# Editing a nanobody against a Tupanvirus protein

A phenylalanine sits among charged side chains on a helical face of the target, a putative orfan from Tupanvirus. The sequence may represent just one domain.

Target: MDYYHKYKKYKNKYLQQKGAARTVQQQYEDKLSILTERARKEIISIQFVNEILDFFKLSVQKSYDPEGMHILEDLLMSKFISDIADKKIVEPNIHQISVLIKKLNDQEYLKWYA

Starting nanobody: QVQLVETGGGLVQAGGSLRLSCAASGNIFGITRMGWYRQAPGKQRELVAAILSSGLTFYADSVQGRFTISRDNAKNAVYLQMNSLTPEDTAVYFCNARGLDSGPNVERVEYWGQGTQVTVSS

The two are predicted to dock like this:
């Protein structure tokens, strides 16, 4: 599934056509893209999921991309399951990562959403 | 437990620069965010800058372009380079870190330094 890459490519093309200075939203989207690529490549860890929780909280008031955030959440869940199935993650990390993913999916970061 | 030790505060003339340092020690596993807050007399504590373990940075609008947060992964330390200081930057600056406890239900925990005074004279 590469629809996030297609979505990002289209949006960057639009901004370049407009000749726009980098906006707060573009800076947010660049940071989101970095985290999304890490999720595709890296074994999911408790530190990584906790970093995503902090990113969402730090970013929500200034720049918001709900489609991109949902794509990252879905990718995290899919990759986490794959890493477990491939035995790249074992207990107690499976439970600990599950707790953090649950916090992300329960939308705790949206308490601060304007 | 994580301990944060801040250094680098002091008195400086307007237009000057200071560099704050904060080192984390102890059980530093799970720390994914470090940053700086400040509190001026009679005001609420506010976020100045934060850096994630990925290197992604965030700044308050009032310091954007003048302050730079960075980290040294080997020392688990974070730095705040403060340039073009004005009297409005006068405050106690607190180092902050977020981590995880080591329990089975991992809880997000927050650590604070004791603060370091920055005074910018006109």
């Amino acid at each position: 599934m590469d629809y996030y890459h297609k979505y990002k490519k289209y949006k960057n093309k639009y901004l370049q056509q407009k000749g726009a200075a980098r906006t707060v939203q573009q800076q947010y989207e660049d940071k989101l893209s970095i985290l999304t690529e890490r999720a595709r490549k890296e074994i999911i860890s408790i530190q990584f999921v906790n970093e995503i929780l902090d990113f969402f909280k730090l970013s929500v008031q200034k720049s918001y991309d709900p489609e991109g955030m949902h794509i990252l959440e879905d990718l995290l869940m899919s990759k986490f399951i794959s890493d477990i199935a491939d035995k790249k993650i074992v207990e107690p990390n499976i439970h600990q990562i599950s707790v953090l993913i649950k916090k992300l999916n329960d939308q705790e970061y949206l308490k601060w959403y304007a | 437990q994580v301990q944060l030790v801040e250094t680098g505060g002091g008195l400086v003339q307007a237009g000057g620069s200071l560099r704050l340092s904060c080192a984390a020690s102890g059980n530093i596993f799970g720390i994914t965010r470090m940053g700086w807050y400040r509190q001026a007399p009679g005001k609420q504590r506010e976020l100045v800058a934060a850096i994630l373990s990925s290197g992604l940075t965030f700044y308050a609008d009032s310091v954007q372009g003048r302050f730079t947060i960075s980290r040294d992964n080997a020392k688990n330390a974070v730095y705040l380079q403060m340039n073009s200081l004005t009297p409005e930057d006068t405050a106690v600056y607190f180092c902050n870190a977020r981590g995880l406890d080591s329990g089975p239900n991992v809880e997000r925990v927050e650590y604070w330094g004791q603060g370091t005074q920055v005074t910018v004279s006109s």

All structures here were modelled, so read every effect on binding as a prediction, not a measurement. Numbering runs sequentially along each chain, without an antibody scheme. Each round edited the reference, meaning the best design so far, which was initially the starting nanobody.

## Round 1

The first edits were S54G, L100F and N105A. The binder's Ser54 (CDR2) hydrogen-bonded to target Glu51. In its CDR3, Leu100 packed against target Asn50 and Leu100, and Asn105 hydrogen-bonded to target His95.

The predicted effect was to reduce binding relative to the reference. Phe100 lay against target Ile46, Gln47 and Asn50, Gly54 kept only a backbone bond, and Ala105 made glancing contacts. Losing polar bonds and the leucine pairing may have outweighed the new packing.

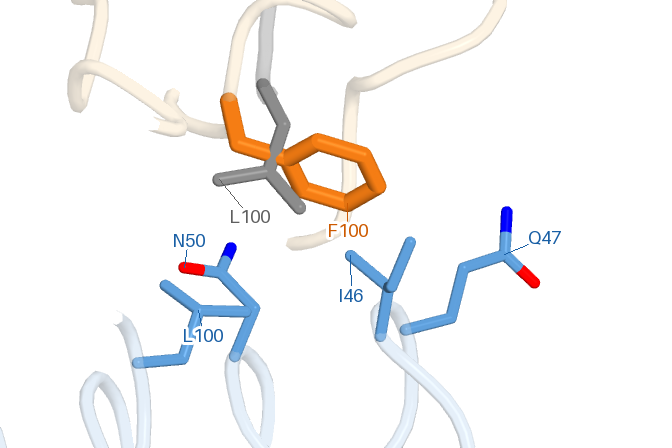
L100F near target Ile46, Gln47, Asn50 and Leu100, with the old side chain gray, the new one orange and target residues blue. Only one of the repeated predictions is pictured each time, with dashes for its possible hydrogen bonds; the description keeps to bonds found in a majority of the models.

## Round 2

Next came F29Y, T57I and L100K. The binder's Phe29 (CDR1) grazed target Gln47, its Thr57 (CDR2) made a backbone hydrogen bond to target Lys31, and its Leu100 met the target's Leu100.

Predicted binding trailed that of the reference by a wide margin, and no reliable pose emerged. Placing a charge beside a target leucine was one possible cost.

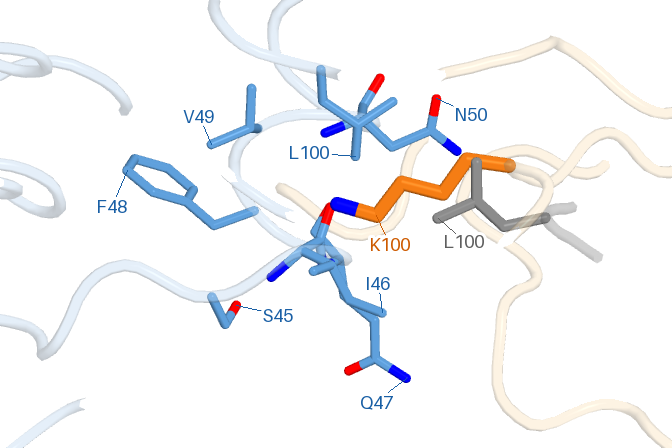
L100K laid onto the reference pose, near target Ile46, Asn50 and Leu100.

## Round 3

This round combined R33W, S54K and R108Y. The binder's Arg33 (CDR1) rested on target Asp54 and Leu58, and its Ser54 bonded to target Glu51. Its Arg108 (CDR3) formed a salt bridge with target Asp54, also contacting target Asn50 and Leu53.

Given these edits, the binder was expected to bind far worse. Its placement was uncertain, but two bulky rings around the target's aspartate may have fitted poorly.

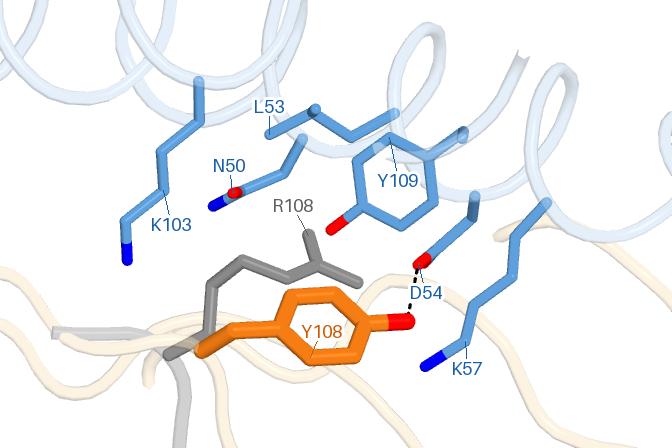
R108Y near target Asn50, Leu53, Asp54 and Lys57.

## Round 4

The edits were G30I, R98N and N105R. The binder's Gly30 (CDR1) brushed target Gln47 and Asn50, its Arg98 (CDR3) sat near the like-charged target Lys57, and its Asn105 bonded to target His95.

Together they sharply reduced predicted binding, leaving no trustworthy pose. Any relief from charge repulsion was perhaps outweighed by crowding elsewhere.

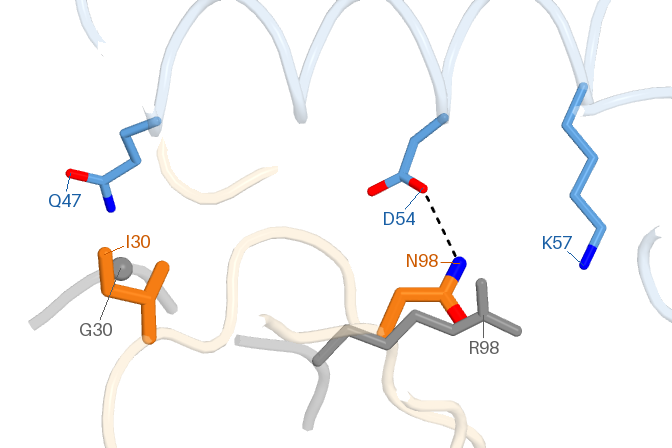
R98N and G30I near target Gln47, Asp54 and Lys57.

## Round 5

G99K, L100M and G103A all fell in CDR3. The binder's Gly99 and Gly103 lightly touched target Asn50 and Gln96, respectively, while its Leu100 packed on target Asn50 and Leu100.

Computed binding fell far short of the reference, and the complex could not be placed confidently. Glycine permits backbone angles that other residues resist, so replacing two may have distorted the loop.

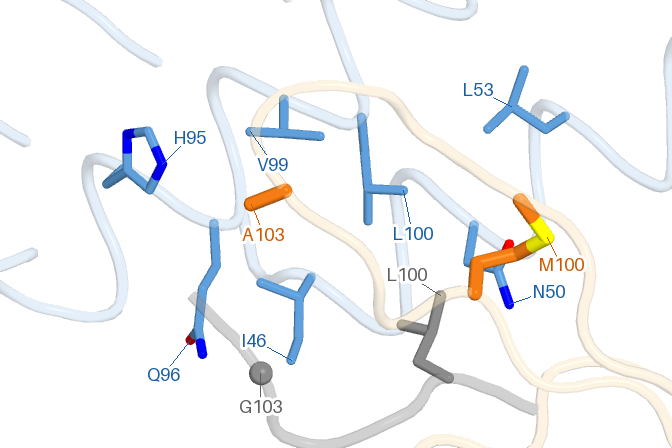
L100M and G103A laid onto the reference pose, near target Asn50, Gln96 and Leu100.

## Round 6

Here the edits were F29R, R33N and G99N. The binder's Phe29 and Gly99 skimmed target Gln47 and Asn50, while its Arg33 lay on target Asp54 and Leu58.

So edited, the binder was predicted to bind worse. Asn33 hydrogen-bonded to target Asp54, but Arg29 and Asn99 found no lasting partner. The binder's Ser53 and Ser54 each lost a bond to target Glu51, a plausible cost.

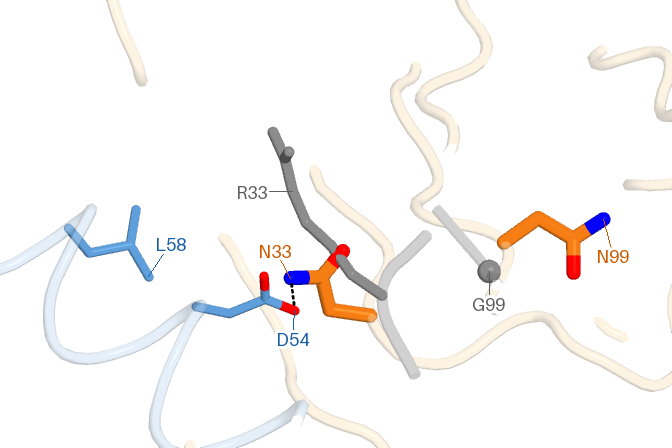
R33N and G99N near target Asp54 and Leu58.

## Round 7

T32K was paired with R108G. The binder's Thr32 (CDR1) nestled among target Gln47, Asn50, Glu51 and Asp54, and its Arg108 was salt-bridged to that aspartate.

The pair greatly reduced modelled binding and gave no dependable pose. Lysine might seem suited to acidic neighbours, but it may have lacked room, while glycine could not replace the arginine's contacts.

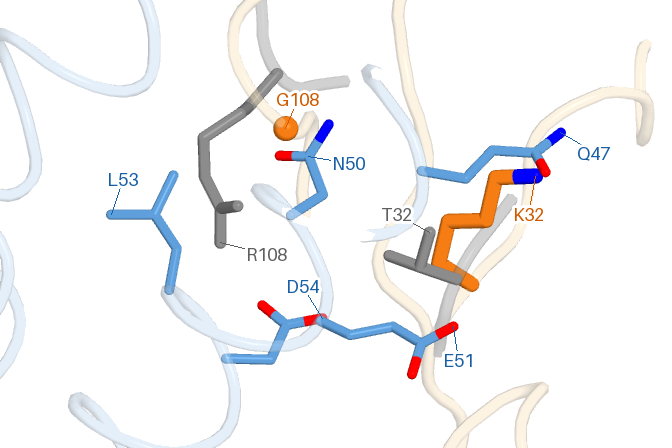
T32K and R108G near target Asn50, Glu51 and Asp54.

## Round 8

This variant carried F29Y, L52M and S53M. The binder's Phe29 grazed target Gln47. In its CDR2, Leu52 packed on target Glu51 and Phe55, and Ser53 hydrogen-bonded to that glutamate.

Predicted binding lagged far behind the reference, with the pose unresolved. Methionine lacks serine's hydroxyl, and two long side chains may have crowded the target helix.

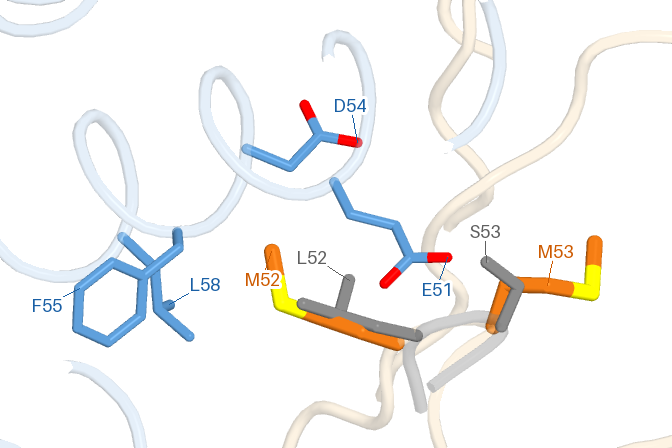
L52M and S53M near target Glu51, Asp54 and Phe55.

## Round 9

S54N, F58Q and G99H followed. The binder's Ser54 bonded to target Glu51, its Phe58 (CDR2) packed on target Lys31, Phe55 and Leu58, and its Gly99 brushed target Asn50.

With these edits, the binder was expected to bind much worse. No convincing pose appeared, but a polar amide would probably cover that hydrophobic patch poorly.

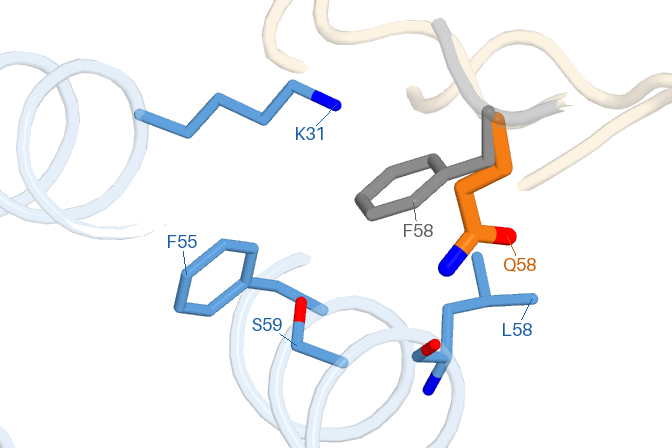
F58Q laid onto the reference pose, near target Lys31, Phe55 and Leu58.

## Round 10

The edits were F58I, R98Y and L100S. The binder's Phe58 and Leu100 covered the patches around target Phe55 and Leu100, respectively, and its Arg98 neighboured target Lys57.

The computed effect was a large loss of binding, without a reliable pose. Shrinking both hydrophobic side chains may have left gaps at both patches.

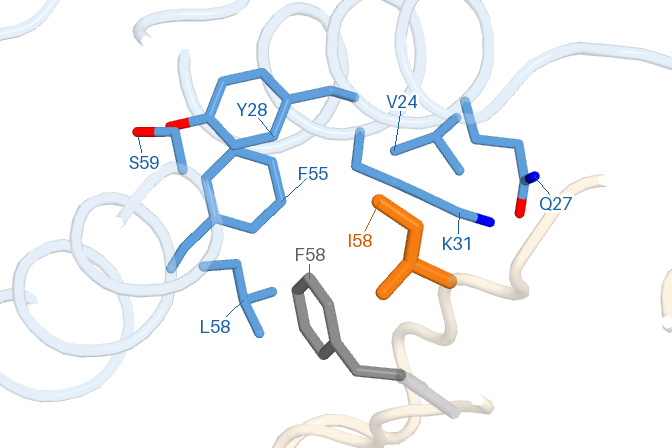
F58I near target Tyr28, Lys31, Phe55 and Leu58.

## Round 11

This round combined T32G, P104E and V106L. The binder's Thr32 hydrogen-bonded to target Asn50 and Asp54. In its CDR3, Pro104 made a backbone bond to target His95, and Val106 packed on target Gln96, Val99 and Leu100.

Predicted binding surpassed that of the reference, and all three edits were carried forward. Leu106 packed on target Gln96 and Leu100, while Gly32 and Glu104 made only light contact. The binder's Arg108 lost its salt bridge, but its Gly30, Arg33 and Arg98 gained hydrogen bonds to target Asn50, Ala114 and Tyr113, respectively. Trimming CDR1 may have let the binder settle differently, though no edit was isolated.

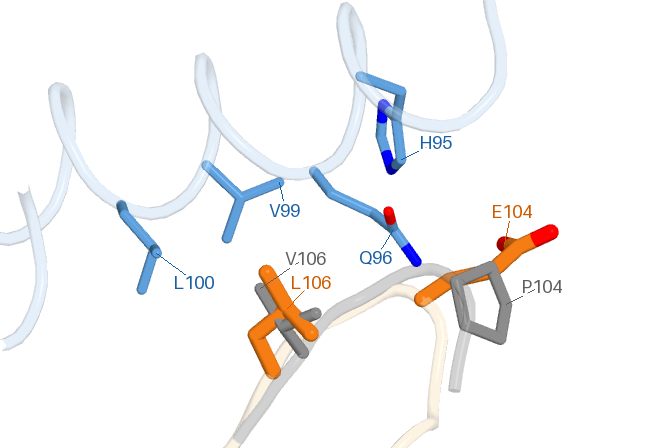
V106L and P104E near target His95, Gln96, Val99 and Leu100.

## Round 12

F29Y, G30D and L56P were applied to the new reference. The binder's Phe29 now packed on target Ile46, its Gly30 bonded to target Asn50, and its Leu56 (CDR2) lay on target Lys31 and Leu35.

Given this set, the binder was predicted to bind far worse, with no secure pose. Proline may have bent CDR2 and sacrificed packing. F29Y was also shared with two earlier setbacks, though never tested alone.

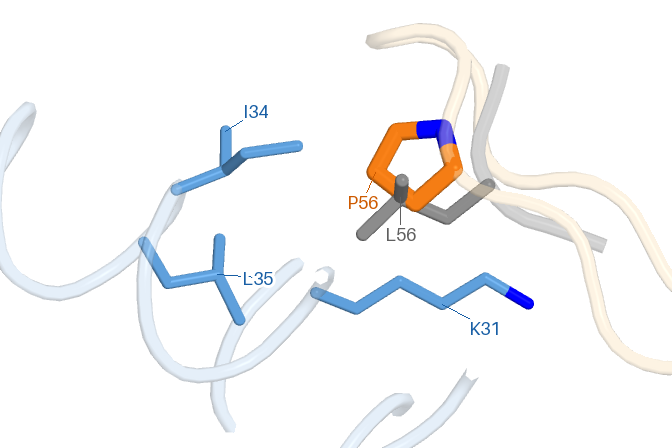
L56P near target Lys31, Ile34 and Leu35.

## Round 13

F58Y accompanied L106I. The binder's Phe58 packed on target Tyr28, Lys31, Phe55 and Leu58, and its Leu106 on target Gln96 and Leu100.

These conservative edits steeply reduced predicted binding, and the pose became uncertain. A buried hydroxyl or a branch nearer the backbone could disturb snug packing, but no contacts were available to tell.

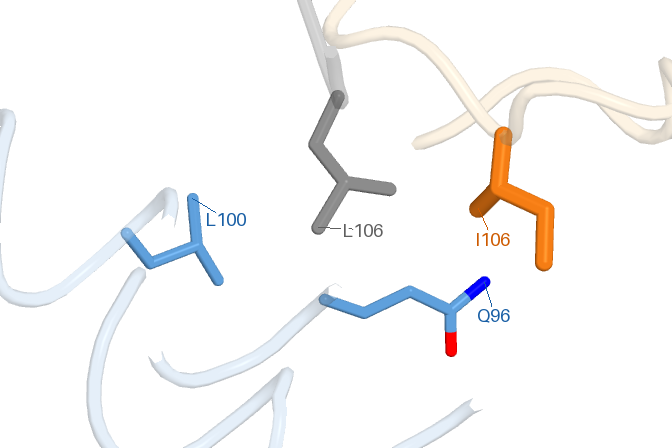
L106I laid onto the reference pose, near target Gln96 and Leu100.

## Round 14

I31P and R33A both altered CDR1. The binder's Ile31 made a backbone bond to target Gln47, while its Arg33 packed on target Asp54 and bonded to the backbone of target Ala114.

Modelled binding exceeded that of the reference, so both edits were kept. Pro31 only grazed target Asn50, but Ala33 packed on target Asp54 and bonded to it through the backbone. The binder's Ala50 and Trp112 gained packing on target Leu58 and Ala114, respectively. A smaller side chain and stiffer loop may have allowed a closer approach.

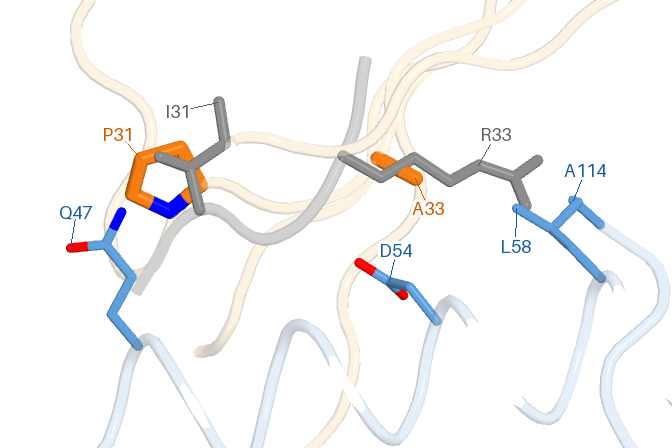
R33A and I31P near target Gln47, Asp54, Leu58 and Ala114.

## Round 15

Next were G30L, S54K and E107D. The binder's Gly30 and Ser54 hydrogen-bonded to target Asn50 and Glu51, and its Glu107 (CDR3) formed a salt bridge with target Lys103.

With these changes, the binder was expected to bind worse. Asp107 preserved the bridge and Leu30 packed on target Ile46 and Gln47, but Lys54 merely leaned on target Glu51 and approached target Arg38. That repulsion, the missing hydrogen bonds and lost packing on target Ala114 could explain the decline.

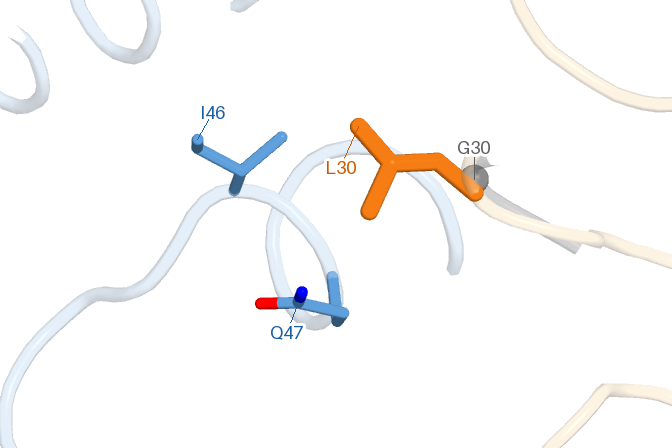
G30L near target Ile46 and Gln47.

## Round 16

P31I restored an original residue, alongside L106G. The binder's Pro31 skimmed target Asn50, and its Leu106 packed on target Gln96 and Leu100.

The predicted effect was much weaker binding. Both new residues touched the target only lightly, and the binder's Asn105 lost a backbone bond to target Lys103. Since earlier references had carried Ile31, losing the leucine seemed the likelier cause.

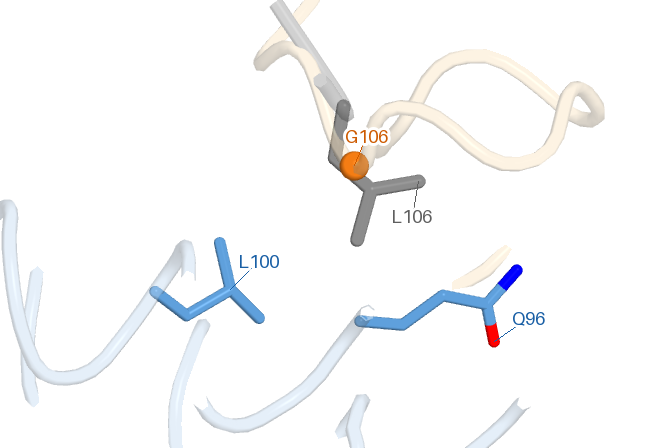
L106G near target Gln96 and Leu100.

## Round 17

G30S was combined with P31I and L106G. The binder's Gly30 bonded to target Asn50, which its Pro31 brushed, while its Leu106 rested on target Gln96 and Leu100.

Computed binding trailed far behind the reference, and the pose shifted. Ser30 and Ile31 made no stable contact, and Gly106 just reached target Leu100. Serine evidently could not compensate for the other edits.

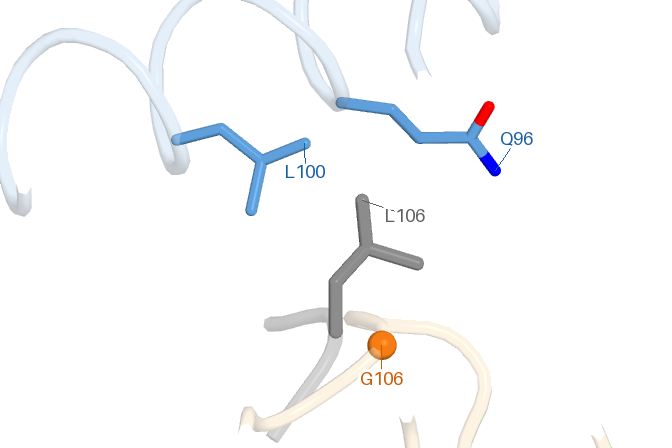
L106G beside target Gln96 and Leu100.

## Round 18

The edits were T57A, R98I and L100M. The binder's Thr57 bonded through its backbone to target Lys31, its Arg98 now formed a salt bridge with target Asp54, and its Leu100 packed on target Asn50.

Given these edits, the binder was predicted to bind better, and it became the reference. Ala57 kept the backbone bond, Ile98 only grazed target Asp54, and Met100 reached both target Asn50 and Leu100. The binder's Leu56, Phe58 and Asp61 gained packing on target Ile34, Tyr28 and Val24, respectively. Broader packing may have outweighed lost salt bridges. L100M had also appeared in round 5, so its companions or background apparently mattered.

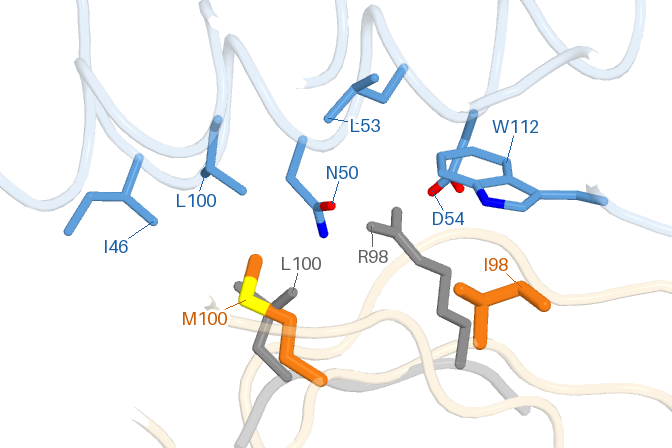
L100M and R98I near target Asn50, Leu53, Asp54 and Leu100.

## What the target wants

The best design carried I31P, T32G, R33A, T57A, R98I, L100M, P104E and V106L. It was predicted to bind far better than the start, with a confidently modelled interface.

Final nanobody: QVQLVETGGGLVQAGGSLRLSCAASGNIFGPGAMGWYRQAPGKQRELVAAILSSGLAFYADSVQGRFTISRDNAKNAVYLQMNSLTPEDTAVYFCNAIGMDSGENLERVEYWGQGTQVTVSS

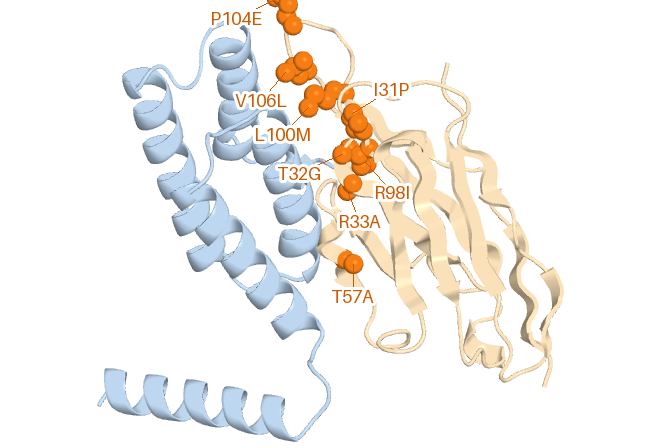
The whole final complex, with the target pale blue, the binder pale orange and side chains that differ from the start as orange spheres.

The predictions favored covering two hydrophobic patches. The binder's Leu52, Leu56 and Phe58 covered the area around target Phe55, Leu58, Lys31 and Leu35, while its Met100 and Leu106 met target Leu100. Around these, they favored a serine at binder position 54 for target Glu51, an acid at 107 for target Lys103, and arginine at 108 for target Asp54. Small residues at binder positions 32 and 33 suited the central helix, with Ala33 bonding through its backbone.

The predictions disfavored variants with bulk at binder positions 30 or 32, lysine at 54, polar residues at 100, glycine at 106, or any tested replacement of the binder's Phe29, Gly99 or Phe58. Because edits always came in groups, these preferences remain inferences.